# A helical minibinder against a ureidoglycine aminohydrolase cupin domain

The binder covers a surface made of several strands, a short helix and the nearby loops, including the C-terminal tail. That surface belongs to the target, an (S)-ureidoglycine aminohydrolase cupin domain-containing protein from Burkholderiaceae. The 88-residue binder meets it with its first two helices.

Target sequence: MNAFSTTPTISSERAPADIEHMIAGWETWHCDSSTFQHRYVPGATFYVVKGRARLSFAHGVQLDIEGGDFVSIGEGAEALWDIFAPIETRYTYHDGA

Starting binder: MSMEEIIREVERIRRRLFRFMVRQQKRAKFPRKVNSYVGRVIAEMLRLHRQVKEAASPEEALAVVREARRVEREAKRKLRRIVRRILQ

Every structure and effect described here comes from computational prediction, not measurement. Each trial makes its edits to the template, meaning the best binder so far, and is compared with it.

## The target's short helix and neighbouring strands

Trial 1 makes Lys26→Gly and Gly39→Asn, and the prediction is a large loss in affinity. In the template, binder Lys26 rests against target His21, and the Gly39 backbone hydrogen-bonds to target Thr45. The variant cannot be placed reliably. Asparagine may crowd a close approach, or the new glycine may weaken helix 1.

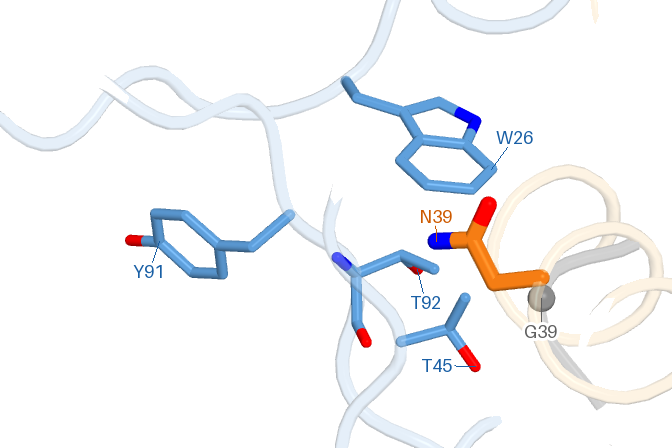
Gly39→Asn laid onto the template's pose near target Trp26, Thr45 and Thr92, with the old side chain gray, the new one orange and target residues blue. Only one of the repeated predictions is pictured each time, with dashes for its possible hydrogen bonds; some don't hold up in repeat predictions, and the text doesn't count them.

In trial 2, Asn35→Glu with Ala43→Arg produces far looser predicted binding. Binder Asn35 originally hydrogen-bonds to the backbone of target Gly25 and lies against Trp26, while Ala43 grazes target Thr45, Ser72 and His94. No dependable pose emerges, perhaps because long, charged side chains fit poorly at one or both sites.

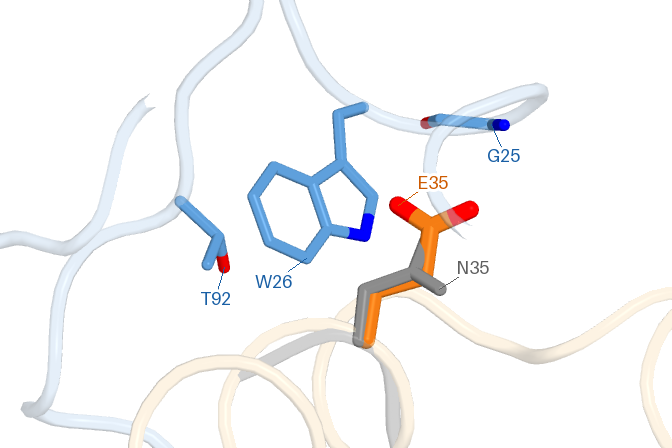
Asn35→Glu laid onto the template's pose, with target Gly25, Trp26 and Thr92.

The trial 3 variant, Phe18→Tyr with Val22→Ala, is modelled as a better binder than the template. On helix 1, Tyr18 keeps the ring's contact with target Pro16 and adds Met22 and Phe70. Ala22 stays on target Met22 but leaves Asp18. Elsewhere, binder Ser36 gains a hydrogen bond to the backbone of target His94, Leu46 reaches target Ser72, and Lys53 forms a salt bridge with target Glu13. The smaller alanine may let the ring settle into a hydrophobic patch, though neither edit is tested alone. Both enter the template.

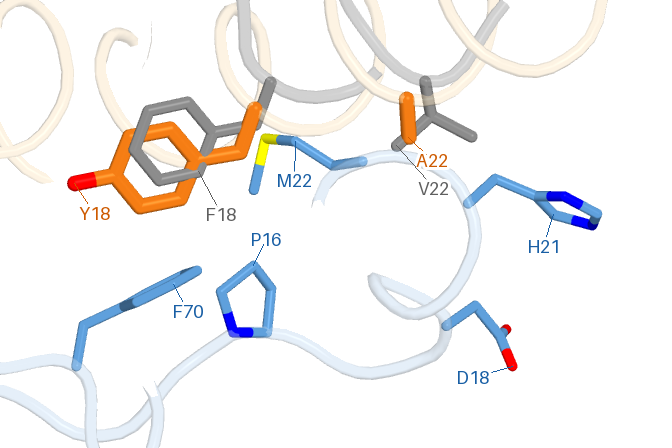
Phe18→Tyr and Val22→Ala, with target Pro16, Asp18, Met22 and Phe70.

For trial 4, Ala22→Lys with Arg50→Lys, predicted affinity declines. Binder Lys22 meets target His21 and forms a salt bridge with Asp18, but both it and binder Val38 lose touch with target Met22. Lys50 preserves arginine's hydrogen bond to the backbone of target Ile10. The new charge pair seems a poor trade for hydrophobic packing.

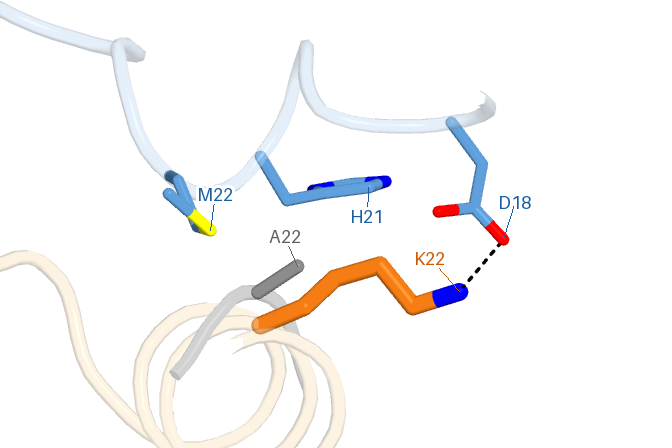
Ala22→Lys, with target Asp18, His21 and Met22.

## The target's tail and the Met22 patch

Trial 5 sets Ser36→Arg and Lys53→Ala against the template, and its computed binding is far worse. Binder Ser36, early in helix 2, hydrogen-bonds to the backbones of target Tyr93, His94 and Gly96. Arginine keeps the main-chain bond to target Thr92 but otherwise just lies along the tail. Ala53 gives up the salt bridge to target Glu13, so either polar loss could be responsible.

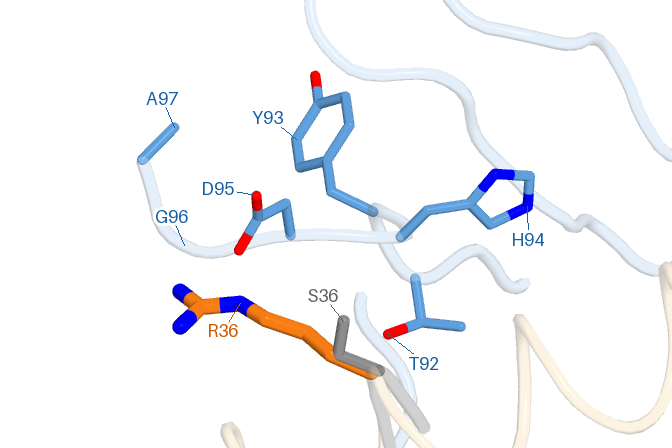
Ser36→Arg, with target residues Thr92 through Ala97.

Trial 6 combines Ala22→Arg and Val38→Trp, and the expected result is a steep drop in affinity. Both original binder residues touch target Met22, and the variant has no trustworthy pose. Two bulky replacements may be more than the space around that methionine allows.

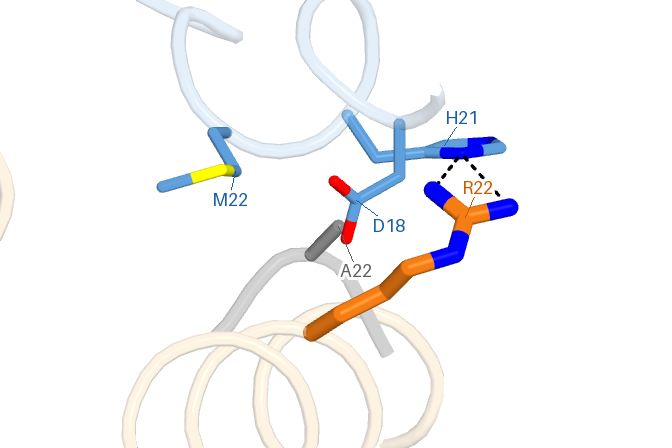
Ala22→Arg, with target Asp18, His21 and Met22.

In trial 7, Arg32→Ile with Arg50→Thr gives looser modelled binding. Binder Arg32 forms a salt bridge with target Glu27 and leans on Gly96 and Ala97, whereas isoleucine retains only Ala97. Thr50 loses the bond to target Ile10 and merely brushes Ser11, and binder Lys53 loses its bridge to target Glu13. The short, branched replacements probably lack the reach and charge these sites suit.

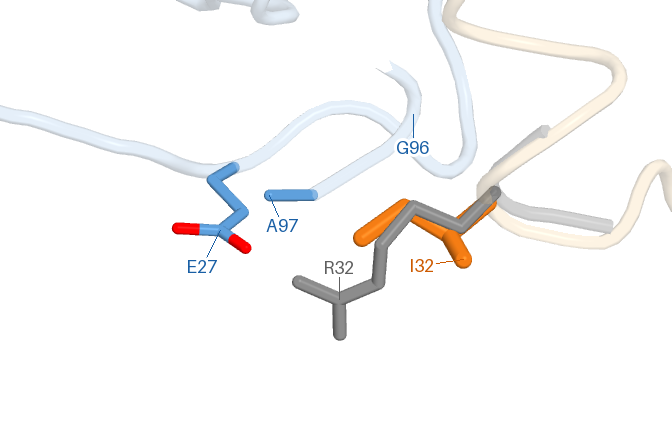
Arg32→Ile, with target Glu27, Gly96 and Ala97.

The trial 8 variant, Arg32→Phe alone, is predicted to be a worse binder than the template. The ring touches target Gly96 but leaves Ala97 and cannot pair with Glu27. With trial 7, this suggests that a positive charge suits this acidic neighbourhood better than a hydrophobic group.

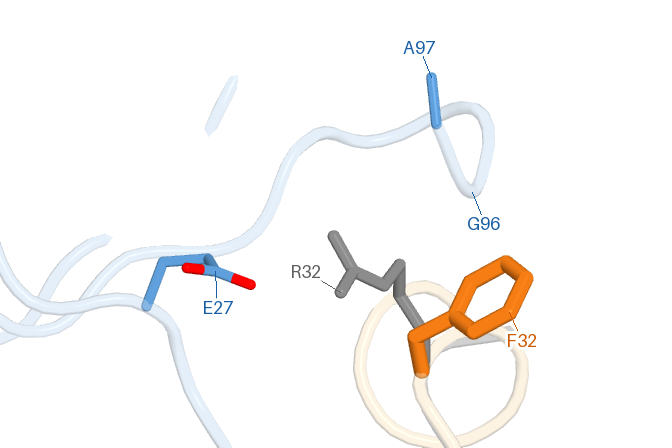
Arg32→Phe, with target Glu27, Gly96 and Ala97.

## The face of binder helix 2

For trial 9, Gly39→Ser with Arg40→His, computed affinity falls sharply. Binder Ser39 keeps the backbone bond to target Thr45 and now sets a side chain against it. His40 scarcely reaches target His94, which arginine both contacts and hydrogen-bonds. Binder Ser36 also loses its bond to target Thr92, and Arg47 leaves target Thr9. Even serine may push the helix outward, but the missing arginine could matter as much.

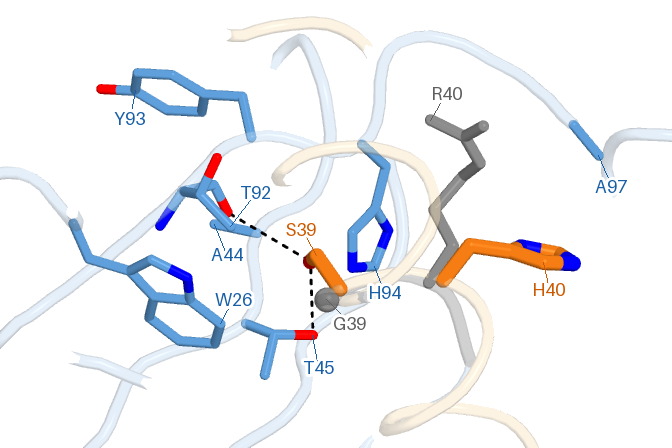
Gly39→Ser and Arg40→His, with target Trp26, Thr45, Thr92 and His94.

Trial 10 compares Val38→Ala with the template, and its predicted binding is worse. Alanine no longer holds target Met22. Along the tail, binder Arg32 slips off target Ala97, and Ser36 loses its bond to target His94. This single edit suggests that valine's bulk both covers the methionine and steadies the start of helix 2.

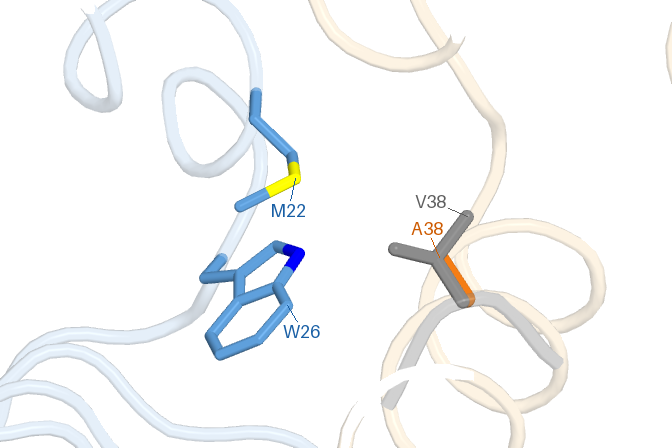
Val38→Ala, with target Met22 and Trp26.

Trial 11 pairs Asn35→Val with Leu46→Ile, and the prediction is much lower affinity. Binder Val35 sits against target Trp26, as asparagine does. Leu46 spans target Ser11, Glu13, Phe70, Val71 and Ser72, while isoleucine drops the last two and adds Ser12. Binder Ser36 exchanges its bonds to target Thr92 and His94 for one to Asp95. Both replacements branch next to the backbone, which may change how the helix sits.

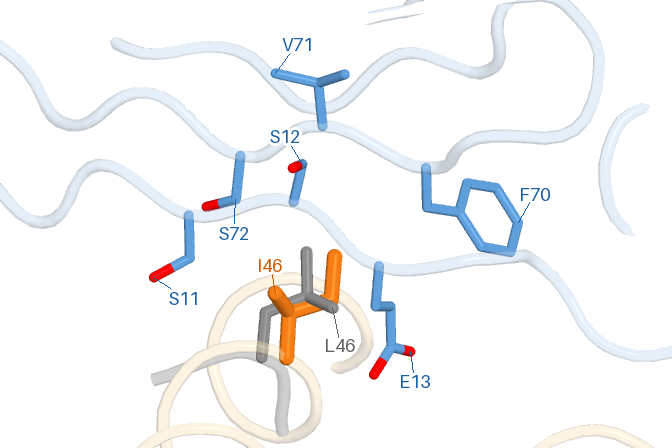
Leu46→Ile, with target Ser11 through Glu13 and Phe70 through Ser72.

In trial 12, Arg15→Tyr with Gly39→Val produces far weaker computed binding. In the template, binder Arg15 rests on target Pro16 and Gly39 bonds to target Thr45, but the variant finds no convincing placement. Asparagine, serine and valine at binder position 39 all accompany large losses. That points to a lack of room, although each comes with a second edit.

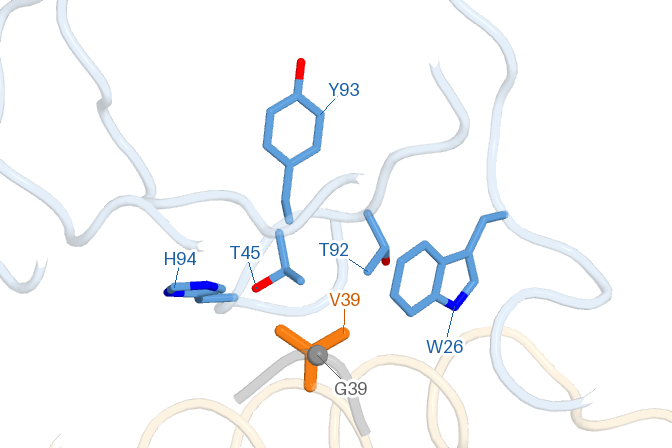
Gly39→Val laid onto the template's pose, with target Trp26, Thr45 and Thr92.

## The rims at target Glu13 and His21

The trial 13 variant, His49→Thr, looks in prediction like a better binder than the template. Both side chains lie against target Glu13 from helix 2, so the contacts do not explain the gain. Thr49 is carried forward.

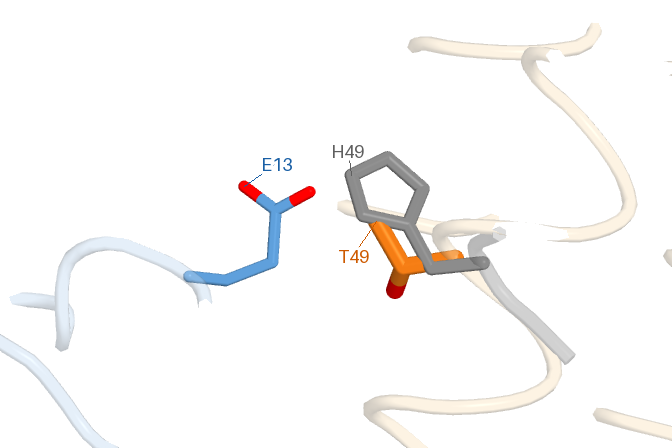
His49→Thr, with target Glu13.

For trial 14, Val10→Gln with Gln25→Ala, modelled affinity improves. Binder position 10 has no lasting target contact before or after. Gln25 leans on target His21, whereas alanine only skims Met22. Binder loop residue Phe30 now settles on target Ala24 and Gly25, Lys26 leaves target His21, and Arg32 switches its salt bridge from target Glu27 to Asp95 while losing a bond to Ala97. Trimming position 25 may let the loop approach, but Gln10 could contribute indirectly. Both edits join the template.

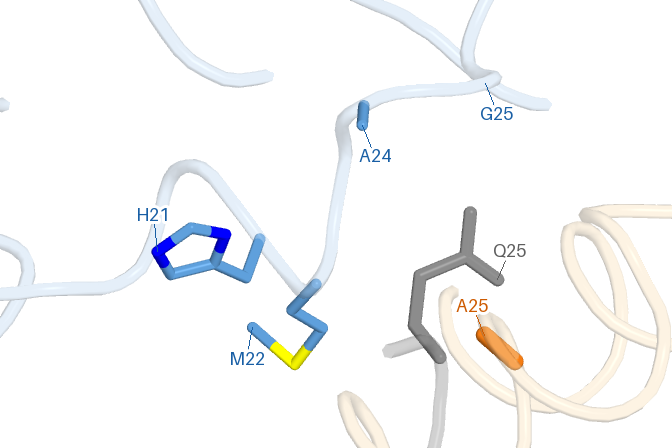
Gln25→Ala, with target His21, Met22, Ala24 and Gly25.

## The strand at target Phe70 and Ser72

Trial 15 weighs Arg40→Glu and Ala43→Val against the template, and its expected binding is worse. Binder Glu40 loses arginine's hold on target His94, while Val43 presses on target Phe70 in place of alanine's faint contacts. The pose shifts: binder Arg14 and Lys33 gain salt bridges to target Asp18 and Asp95 respectively, but binder Arg15 and Tyr18 leave target Pro16. Either the charge reversal or the added bulk could drive the move.

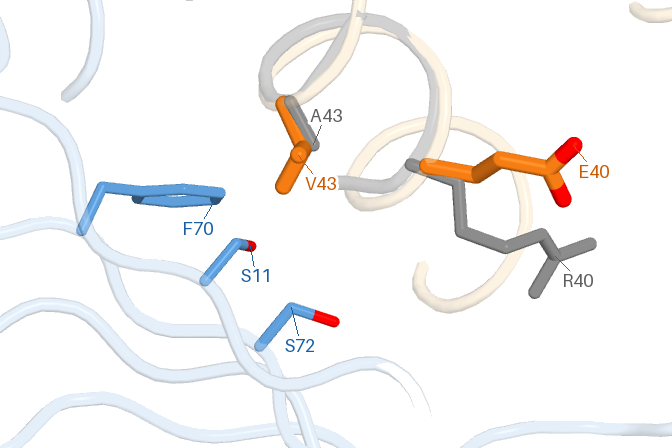
Ala43→Val and Arg40→Glu, with the old binder laid onto the new pose beside target Ser11, Phe70 and Ser72.

Trial 16 makes Tyr18→Phe and Leu46→His, and the computed result is a large loss in affinity. Binder Phe18 keeps tyrosine's partners. His46 hydrogen-bonds to target Ser72 and still touches Glu13 and Phe70, but gives up Ser11 and Val71. Binder Met21, Arg32 and Thr49 lose their links to target Met22, Asp95 and Glu13 respectively. A polar ring probably fits leucine's site poorly, though loss of the tyrosine hydroxyl may also count.

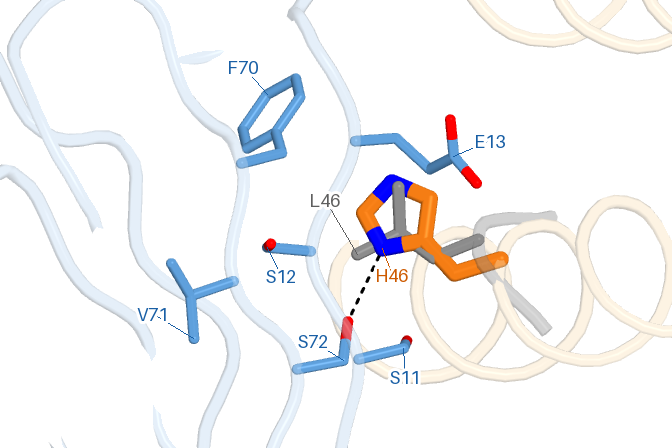
Leu46→His, with target Ser11, Glu13, Phe70, Val71 and Ser72.

## The whole interface

The best design is the template from trial 14, carrying Val10→Gln, Phe18→Tyr, Val22→Ala, Gln25→Ala and His49→Thr. It is predicted to bind far better than the starting binder, and its interface is modelled with confidence.

Final binder: MSMEEIIREQERIRRRLYRFMARQAKRAKFPRKVNSYVGRVIAEMLRLTRQVKEAASPEEALAVVREARRVEREAKRKLRRIVRRILQ

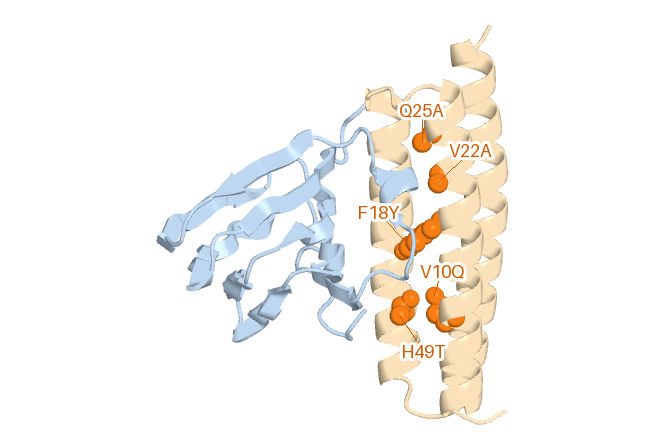
The final complex, with the target pale blue, the binder pale orange and side chains that differ from the start as orange spheres.

The predictions favor a hydrophobic centre in which binder Tyr18, Met21, Val38 and Ile42 surround target Met22, and binder Tyr18, Ile42 and Leu46 cover target Phe70. Met21 and Ile42 are never edited, so their roles rest on contacts alone. Beside this centre the binder does best with small residues: alanine at 22, 25 and 43, and glycine at 39. Polar groups hold the edges, with binder Arg32, Ser36 and Arg40 on the target's tail, Asn35 beside target Gly25 and Trp26, and Thr49, Arg50 and Lys53 around target Glu13.

The predictions argue against any side chain at binder position 39, long charged residues at 22 or 36, hydrophobic residues at 32, shrinking Val38, and replacing Arg40 or Leu46. Only the lessons at positions 32, 38 and 49 have support from single edits, and the rest are inferred from pairs.